# Reshaping a nanobody's interface with an OmpA-like domain

The target, a bacterial OmpA-like domain-containing protein: MQSTAALKNIAKFLNANPEKKYLIVGHTDNVGDFDANIKLSTDRANAIVNVLVNKYSVNAAQLKAYGVGSTSPVANNATDDGTAINRRVEIVEQ

The starting nanobody: EVQLVESGGGLVQAGGSLGLSCSASGLTELIFIMGWYRQAPGKQREFVARIYVSGYIRYADTVKGRFTISRDNAKNTVYLQMNSLKPEDTAVYYCSSEDILPNDYWGQGTLVTVSS

Backbone model:
């Protein structure tokens, strides 16, 4: 169960480091409206925070959610494979 | 753990219309995006349309104005209405889903054939 296992592992890591704070940063590909992509990436980051807090008992004070839209690509947005890679979430120690 | 099942494919004359549907089951509460891709013989799979849980929609340029994606979140079902079909729309159409992490899920595909 790939997604459930990933969420459980993230929660375990966060709960083992309760003094540390993390940013949940959402990213998009470059397709569509730029400002819409900011909102979409923010929505994804918030959804992850909500699941971690509500289902896996992570302390909400440990997490902040942000969306950066298409501003930080890691793959070529001109291809379908690259756009899929850019639609991602990163966990960044604050 | 998301399962996707497409339906609605078939043979249609150029200029005609066809509606596809895709039902999602399993771990559907984590779904963030549902959409459609297609693959013509000898070509790479290409994006057609996607819809986010917020209702935001995107289309490939090649289908804008002719195809409409919609969804029923309560039924975890996404639809693709295809109008003004052309022979170059002939392909296997795949339903796709992306969850919040992301992980991607794919249906088995449904064949659409547009004859001239």

The site spans the target's N-terminal helix, including S3 and L7, and a second helix running from A36 through R44 to V51, with R87 and R88 nearby. All structures and outcomes here come from computation, not experiment. Residues are numbered sequentially along each chain, without an antibody scheme. Each candidate carries replacements in the nanobody and is compared with the parent, the best design so far.

## The flanks of the site

The first candidate is R58G/N103K. In CDR2, R58 rests against target G32; in CDR3, N103 hydrogen-bonds to target S3. The binder with R58G/N103K should bind about as avidly as the parent, which stays. G58 makes no steady contact and K103 only grazes target M1 and S3, though P102 now meets target R88. Neither old contact seems essential.

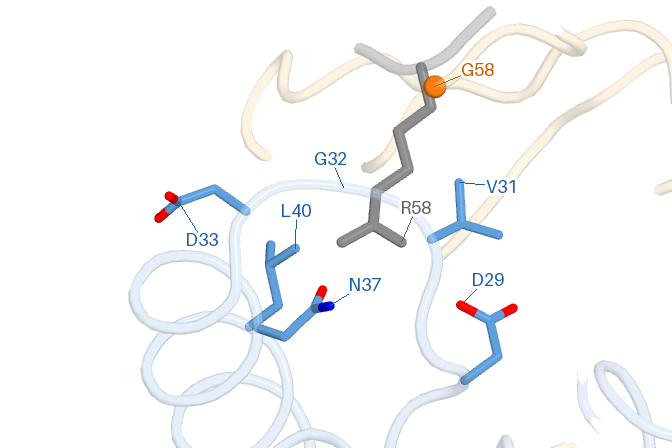
R58G near target V31 and G32, with the old side chain gray, the new one orange and target residues blue. Throughout, dashed lines are the polar contacts of just the one model drawn; a bond that most other predictions lack is treated as absent in the text.

R50T/N103F changes R50 in CDR2, which has no steady target contact, and again removes the N103 bond to target S3. This mutant should bind much as the parent does, and is set aside. F103 lies against target M1, Q2 and S3. The pose shifts, with binder E29 reaching target L7 as L30 leaves it, so gains and losses may cancel.

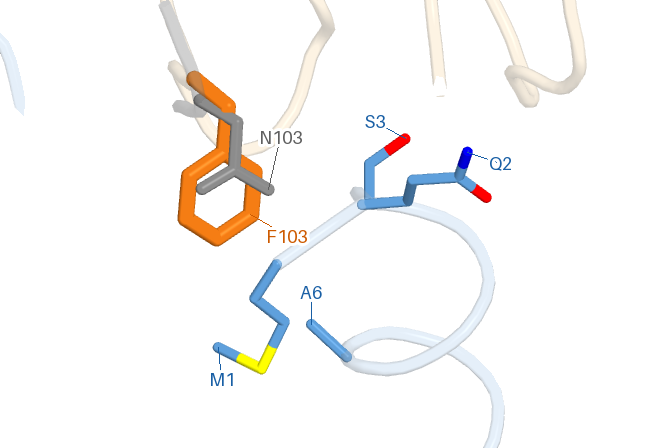
N103F beside target M1, Q2 and S3.

## CDR3 against the helices

L101Y enlarges a CDR3 leucine that touches target S3 and L7. With L101Y, predicted binding comes out far weaker than for the parent. The tyrosine also reaches target Q2 and T4, but binder D99 and N103 lose their hydrogen bonds to S3, and L30 leaves L7. The ring probably crowds its neighbors off the helix.

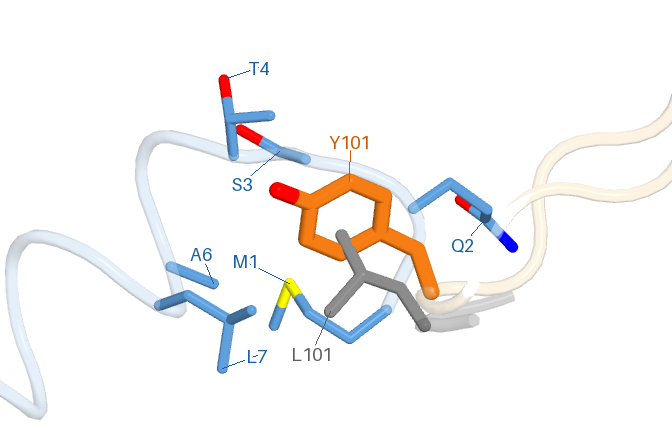
L101Y beside target S3, T4 and L7.

E98W removes the CDR3 salt bridge to target R44. This replacement is predicted to disfavor binding strongly. W98 finds no steady partner, the pose shifts, and binder I100 loses its backbone hydrogen bond to R44. The charge pair likely helps position the loop.

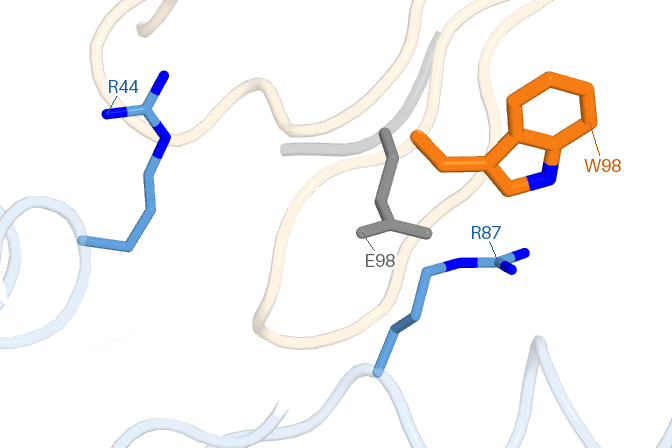
E98W near target R44 and R87.

## CDR2 and the second helix

In S54N/R58F, the old serine barely reaches target D43 and the arginine leans on target G32. The binder with S54N/R58F should bind more avidly than the parent, and takes its place. N54 hydrogen-bonds to D43, F58 covers target V31, G32 and L40, and N103 gains a bond to target Q2. The amide's reach and the ring's nonpolar surface could each help; their shares are unknown.

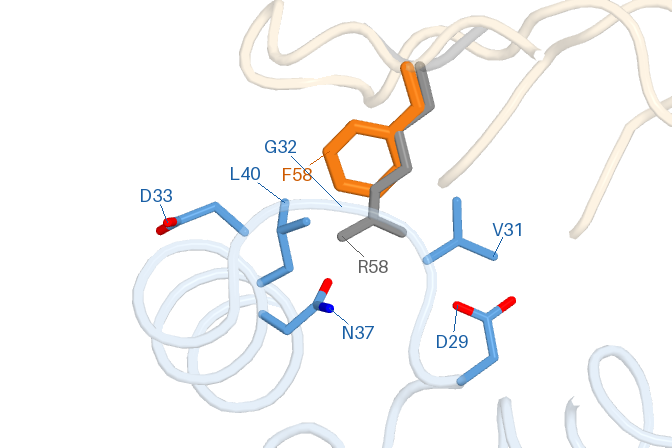
R58F among target V31, G32 and L40.

## Around the target's arginines

L30F/E98Q alters L30 in CDR1, which touches target L7, and E98, which in this parent pairs with target R44 and R87. The mutant should bind less avidly than the parent. F30 contacts target S3, L7 and V51, while Q98 keeps a hydrogen bond to R44 but cannot form salt bridges. Binder N103 and Y105 lose bonds to target Q2 and S3. Lost charge is a plausible cause, though F30 may contribute.

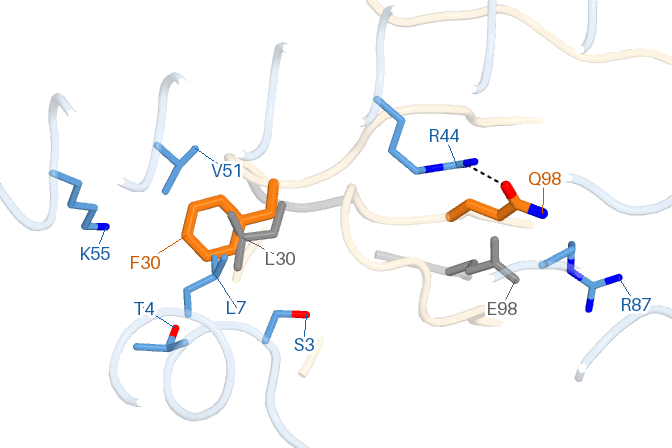
L30F and E98Q with target L7, V51, R44 and R87.

E98K reverses the charge facing target R44 and R87. With E98K, computed binding comes out far weaker than for the parent. No reliable pose emerges, as might be expected if the lysine repels the arginines.

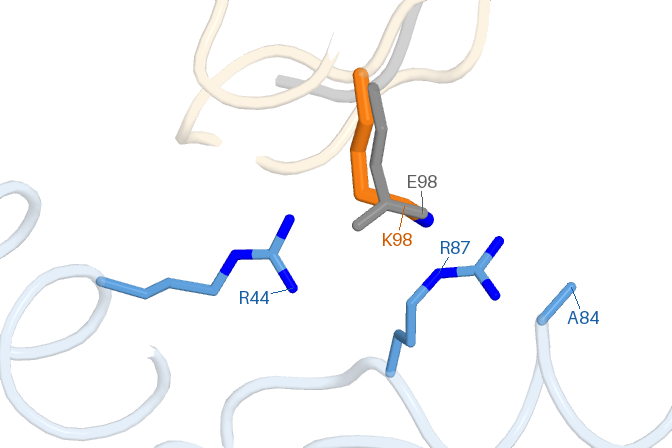
E98K laid onto the parent's pose near target R44 and R87.

T28V/I33S changes CDR1, where T28 has no steady target contact and I33 only brushes target R44 and R87. The pair is predicted to favor binding, and this candidate becomes the parent. Neither new residue holds a target contact, so the cause is unclear. Binder P102 now meets R87, and R50 loses both a salt bridge to target D29 and its closeness to the like-charged R87. Relieved repulsion is one possibility.

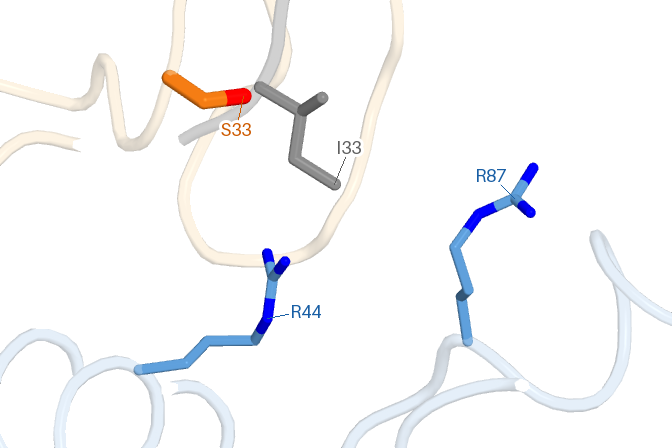
I33S near target R44 and R87.

## Along both helices

Y56A/N103K removes a CDR2 ring lying on target A36, K39 and L40, along with the asparagine bonded to target S3. The binder with Y56A/N103K should bind about as avidly as the parent, which is kept. A56 loses touch with the target, while K103 hydrogen-bonds to the backbone of target M1. Either the ring adds little or the new bond offsets its loss.

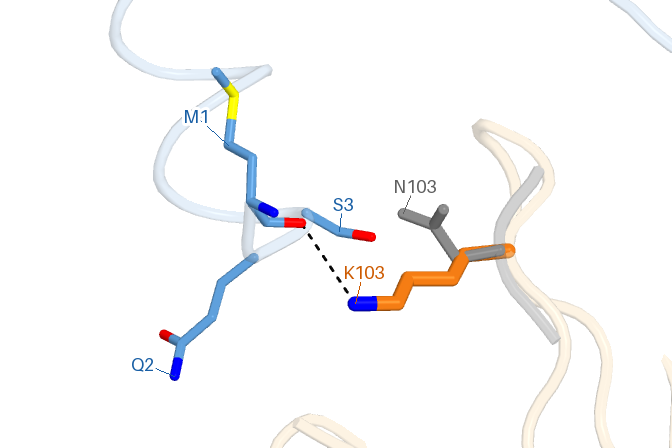
N103K beside target M1, Q2 and S3.

L27S/D99E changes L27 in CDR1, which skims target T4, and D99 in CDR3, which hydrogen-bonds to target S3 and, through its backbone, to R44. This mutant should bind less avidly than the parent. E99 keeps those bonds and S27 still skims T4. Binder Y105 loses its bond to S3, but L30 and L101 gain contacts, so the contacts do not readily explain the decline.

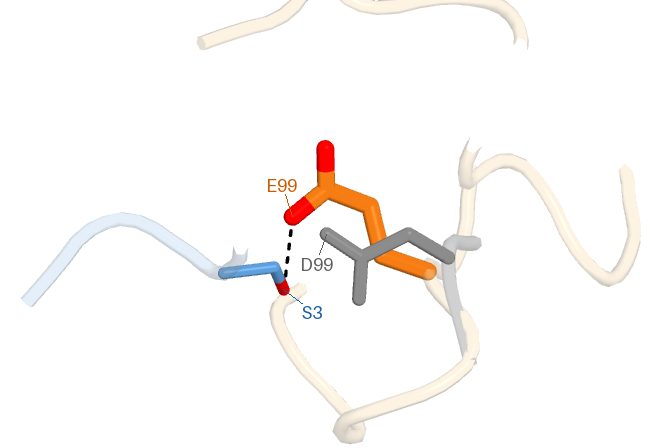
D99E beside target S3.

Y52D replaces a CDR2 ring resting on target L40. With Y52D, predicted binding comes out far weaker than for the parent. The aspartate sits near target D43, binder Y56 leaves L40, and I100 loses its backbone bond to target R44. Trading nonpolar cover for charge repulsion is the likely cost.

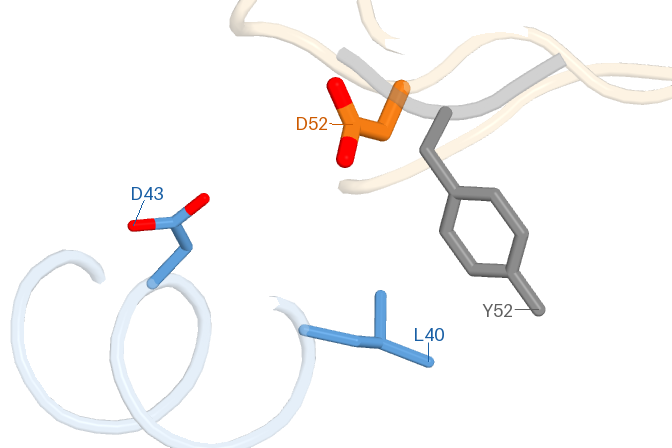
Y52D near target L40 and D43.

N54L/L101R removes the hydrogen bond from N54 to target D43 and the leucine touching target S3 and L7. Together these replacements are predicted to disfavor binding heavily, and no dependable pose results. Leucine's side chain cannot hydrogen-bond, and arginine brings bulk and charge to a nonpolar spot; either could be responsible.

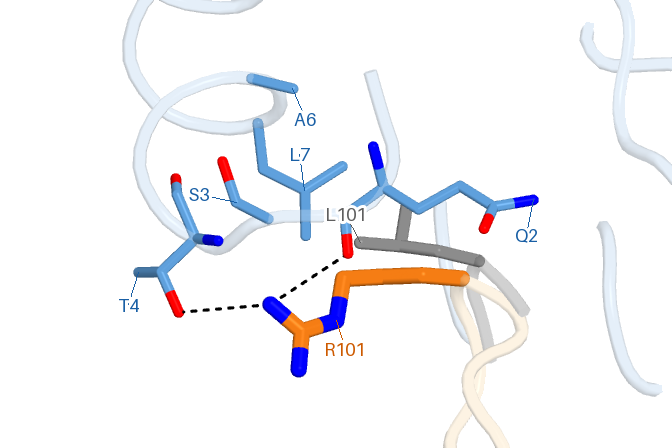
L101R near target S3 and L7.

## CDR3 and its neighbors

P102F replaces a CDR3 proline that touches target R87. The binder with P102F should bind more avidly than the parent, and succeeds it. F102 lies against target R44, R87 and R88, while L101 gains target I48 and F32 gains L40. Aromatic faces suit arginine's flat, charged end, which may outweigh losses such as the E98 salt bridge to R87 and the F58 contact with L40.

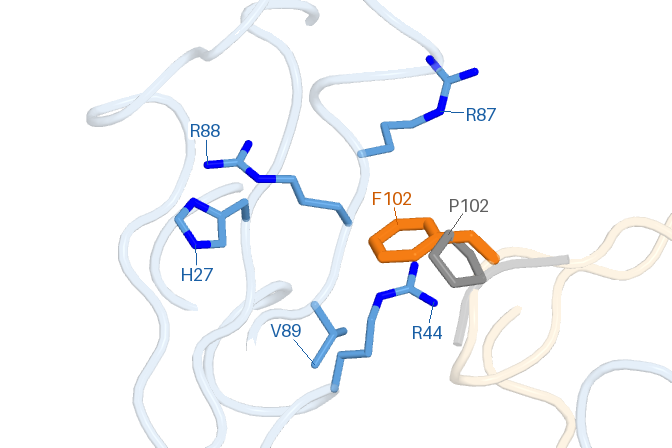
P102F among target R44, R87 and R88.

F102G/Y105L strips that ring from the arginines and changes Y105, now only grazing target S3. The mutant should bind far less avidly than the parent. G102 scarcely reaches target R44, A84 and R87, and L105 has no steady contact. The missing ring is the likelier cause, perhaps compounded by glycine's flexibility.

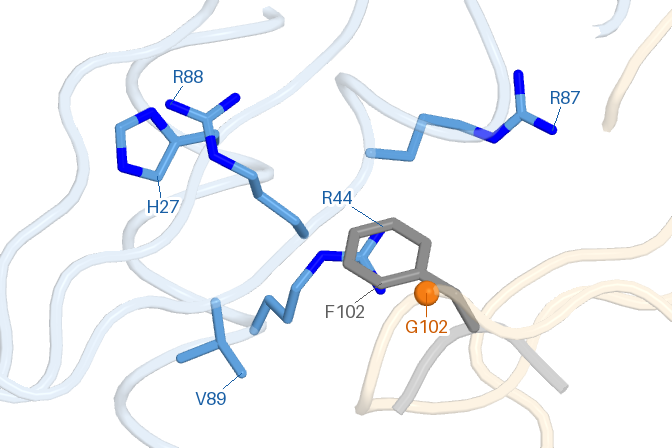
F102G near target R44, R87 and R88.

E98W returns in this parent, where E98 pairs with target R44. With E98W, computed binding comes out weaker than for the parent. The tryptophan now rests on target R87, but that apparently cannot replace the salt bridge.

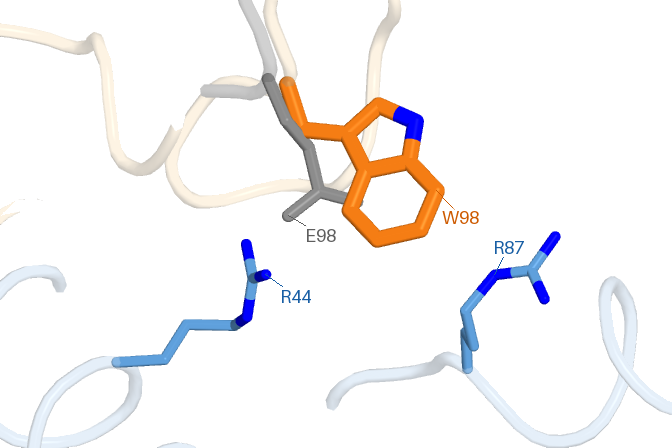
E98W beside target R44 and R87.

D99I/I100W alters D99, bonded to target S3 and R44, and I100, whose backbone bonds to R44 while its side chain nestles against target A47, I48 and V51. The pair is predicted to disfavor binding sharply, and the model cannot place the binder with confidence. Isoleucine cannot make the side-chain bond to S3, and tryptophan may be too large for the patch.

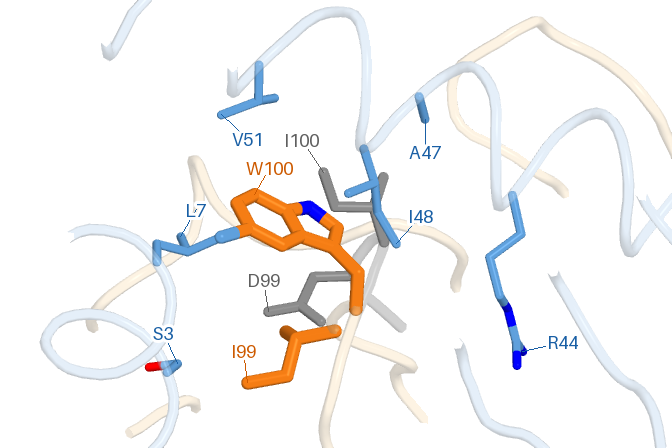
D99I and I100W near target S3, R44, I48 and V51.

F58I/F102Y changes F58, by now without steady target contact, and the ring against target R44, R87 and R88. The binder with F58I/F102Y should bind about as avidly as the parent, which remains in place. I58 likewise has no partner. Y102 keeps the arginine contacts and hydrogen-bonds to the backbone of target H27, suggesting that the ring matters more than the hydroxyl.

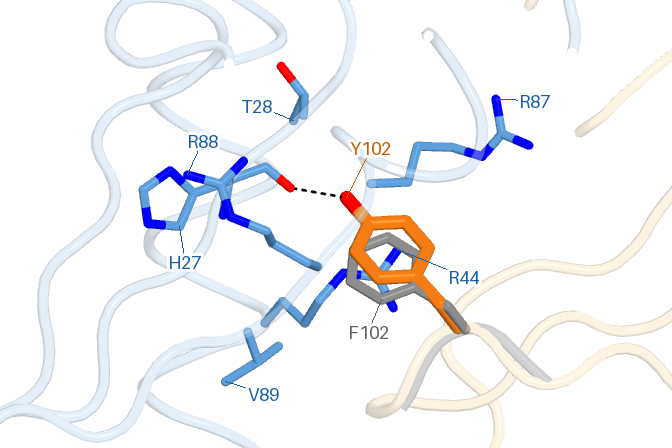
F102Y with target H27, R44, R87 and R88.

F32K/I100F replaces the CDR1 ring on target L40, D43 and R44, and the isoleucine on target A47, I48 and V51. This mutant should bind far less avidly than the parent, and has no trustworthy pose. Lysine may repel R44 and phenylalanine may overfill the patch, but their effects cannot be separated.

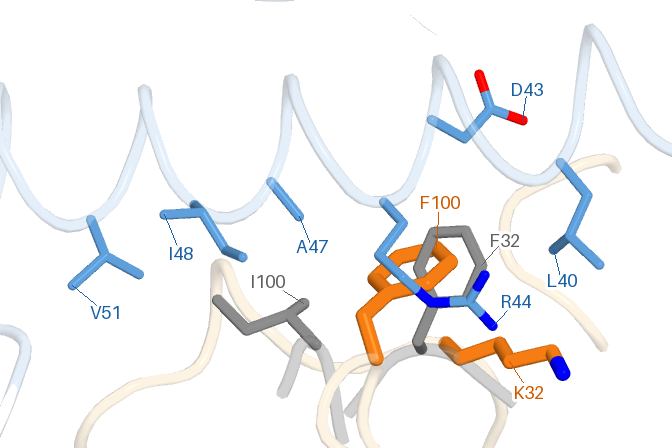
F32K and I100F along target L40, R44, I48 and V51.

## What the target wants

The best design carries T28V/I33S/S54N/R58F/P102F and is predicted, with a confidently modelled interface, to bind far better than the starting nanobody.

Its sequence: EVQLVESGGGLVQAGGSLGLSCSASGLVELIFSMGWYRQAPGKQREFVARIYVNGYIFYADTVKGRFTISRDNAKNTVYLQMNSLKPEDTAVYYCSSEDILFNDYWGQGTLVTVSS

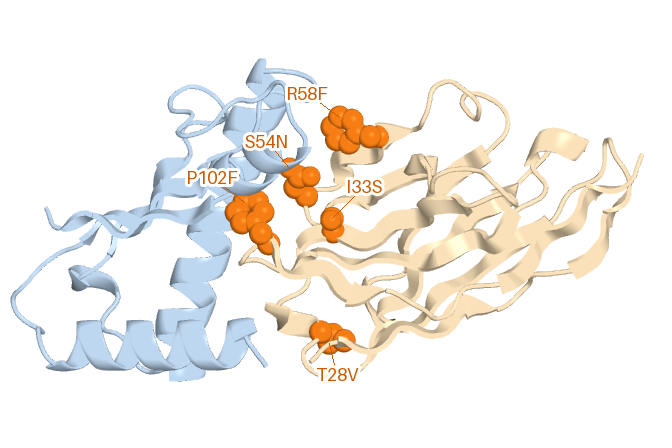
The final complex, with the target pale blue, the binder pale orange and side chains that differ from the start as orange spheres.

The predictions favor a binder built around target R44, with an acidic E98 pairing with it, the backbones of D99 and I100 bonding to it, and an aromatic ring at 102 lying against it, R87 and R88. They favor modest aliphatic side chains at binder positions 30, 100 and 101 for the nonpolar surface of target L7, A47, I48 and V51. Binder rings F32 and Y52 cover target L40, while N54 and D99 supply hydrogen bonds to target D43 and S3. Support for positions 30, 32, 54, 99 and 100 comes only from paired replacements, while 56, 58 and 103 appear tolerant.

The predictions argue against removing or reversing the charge at binder position 98, placing an acid at 52, enlarging 100 or 101, or stripping the ring from 102. Extra contacts seem to help little when they displace those holding CDR3 in place.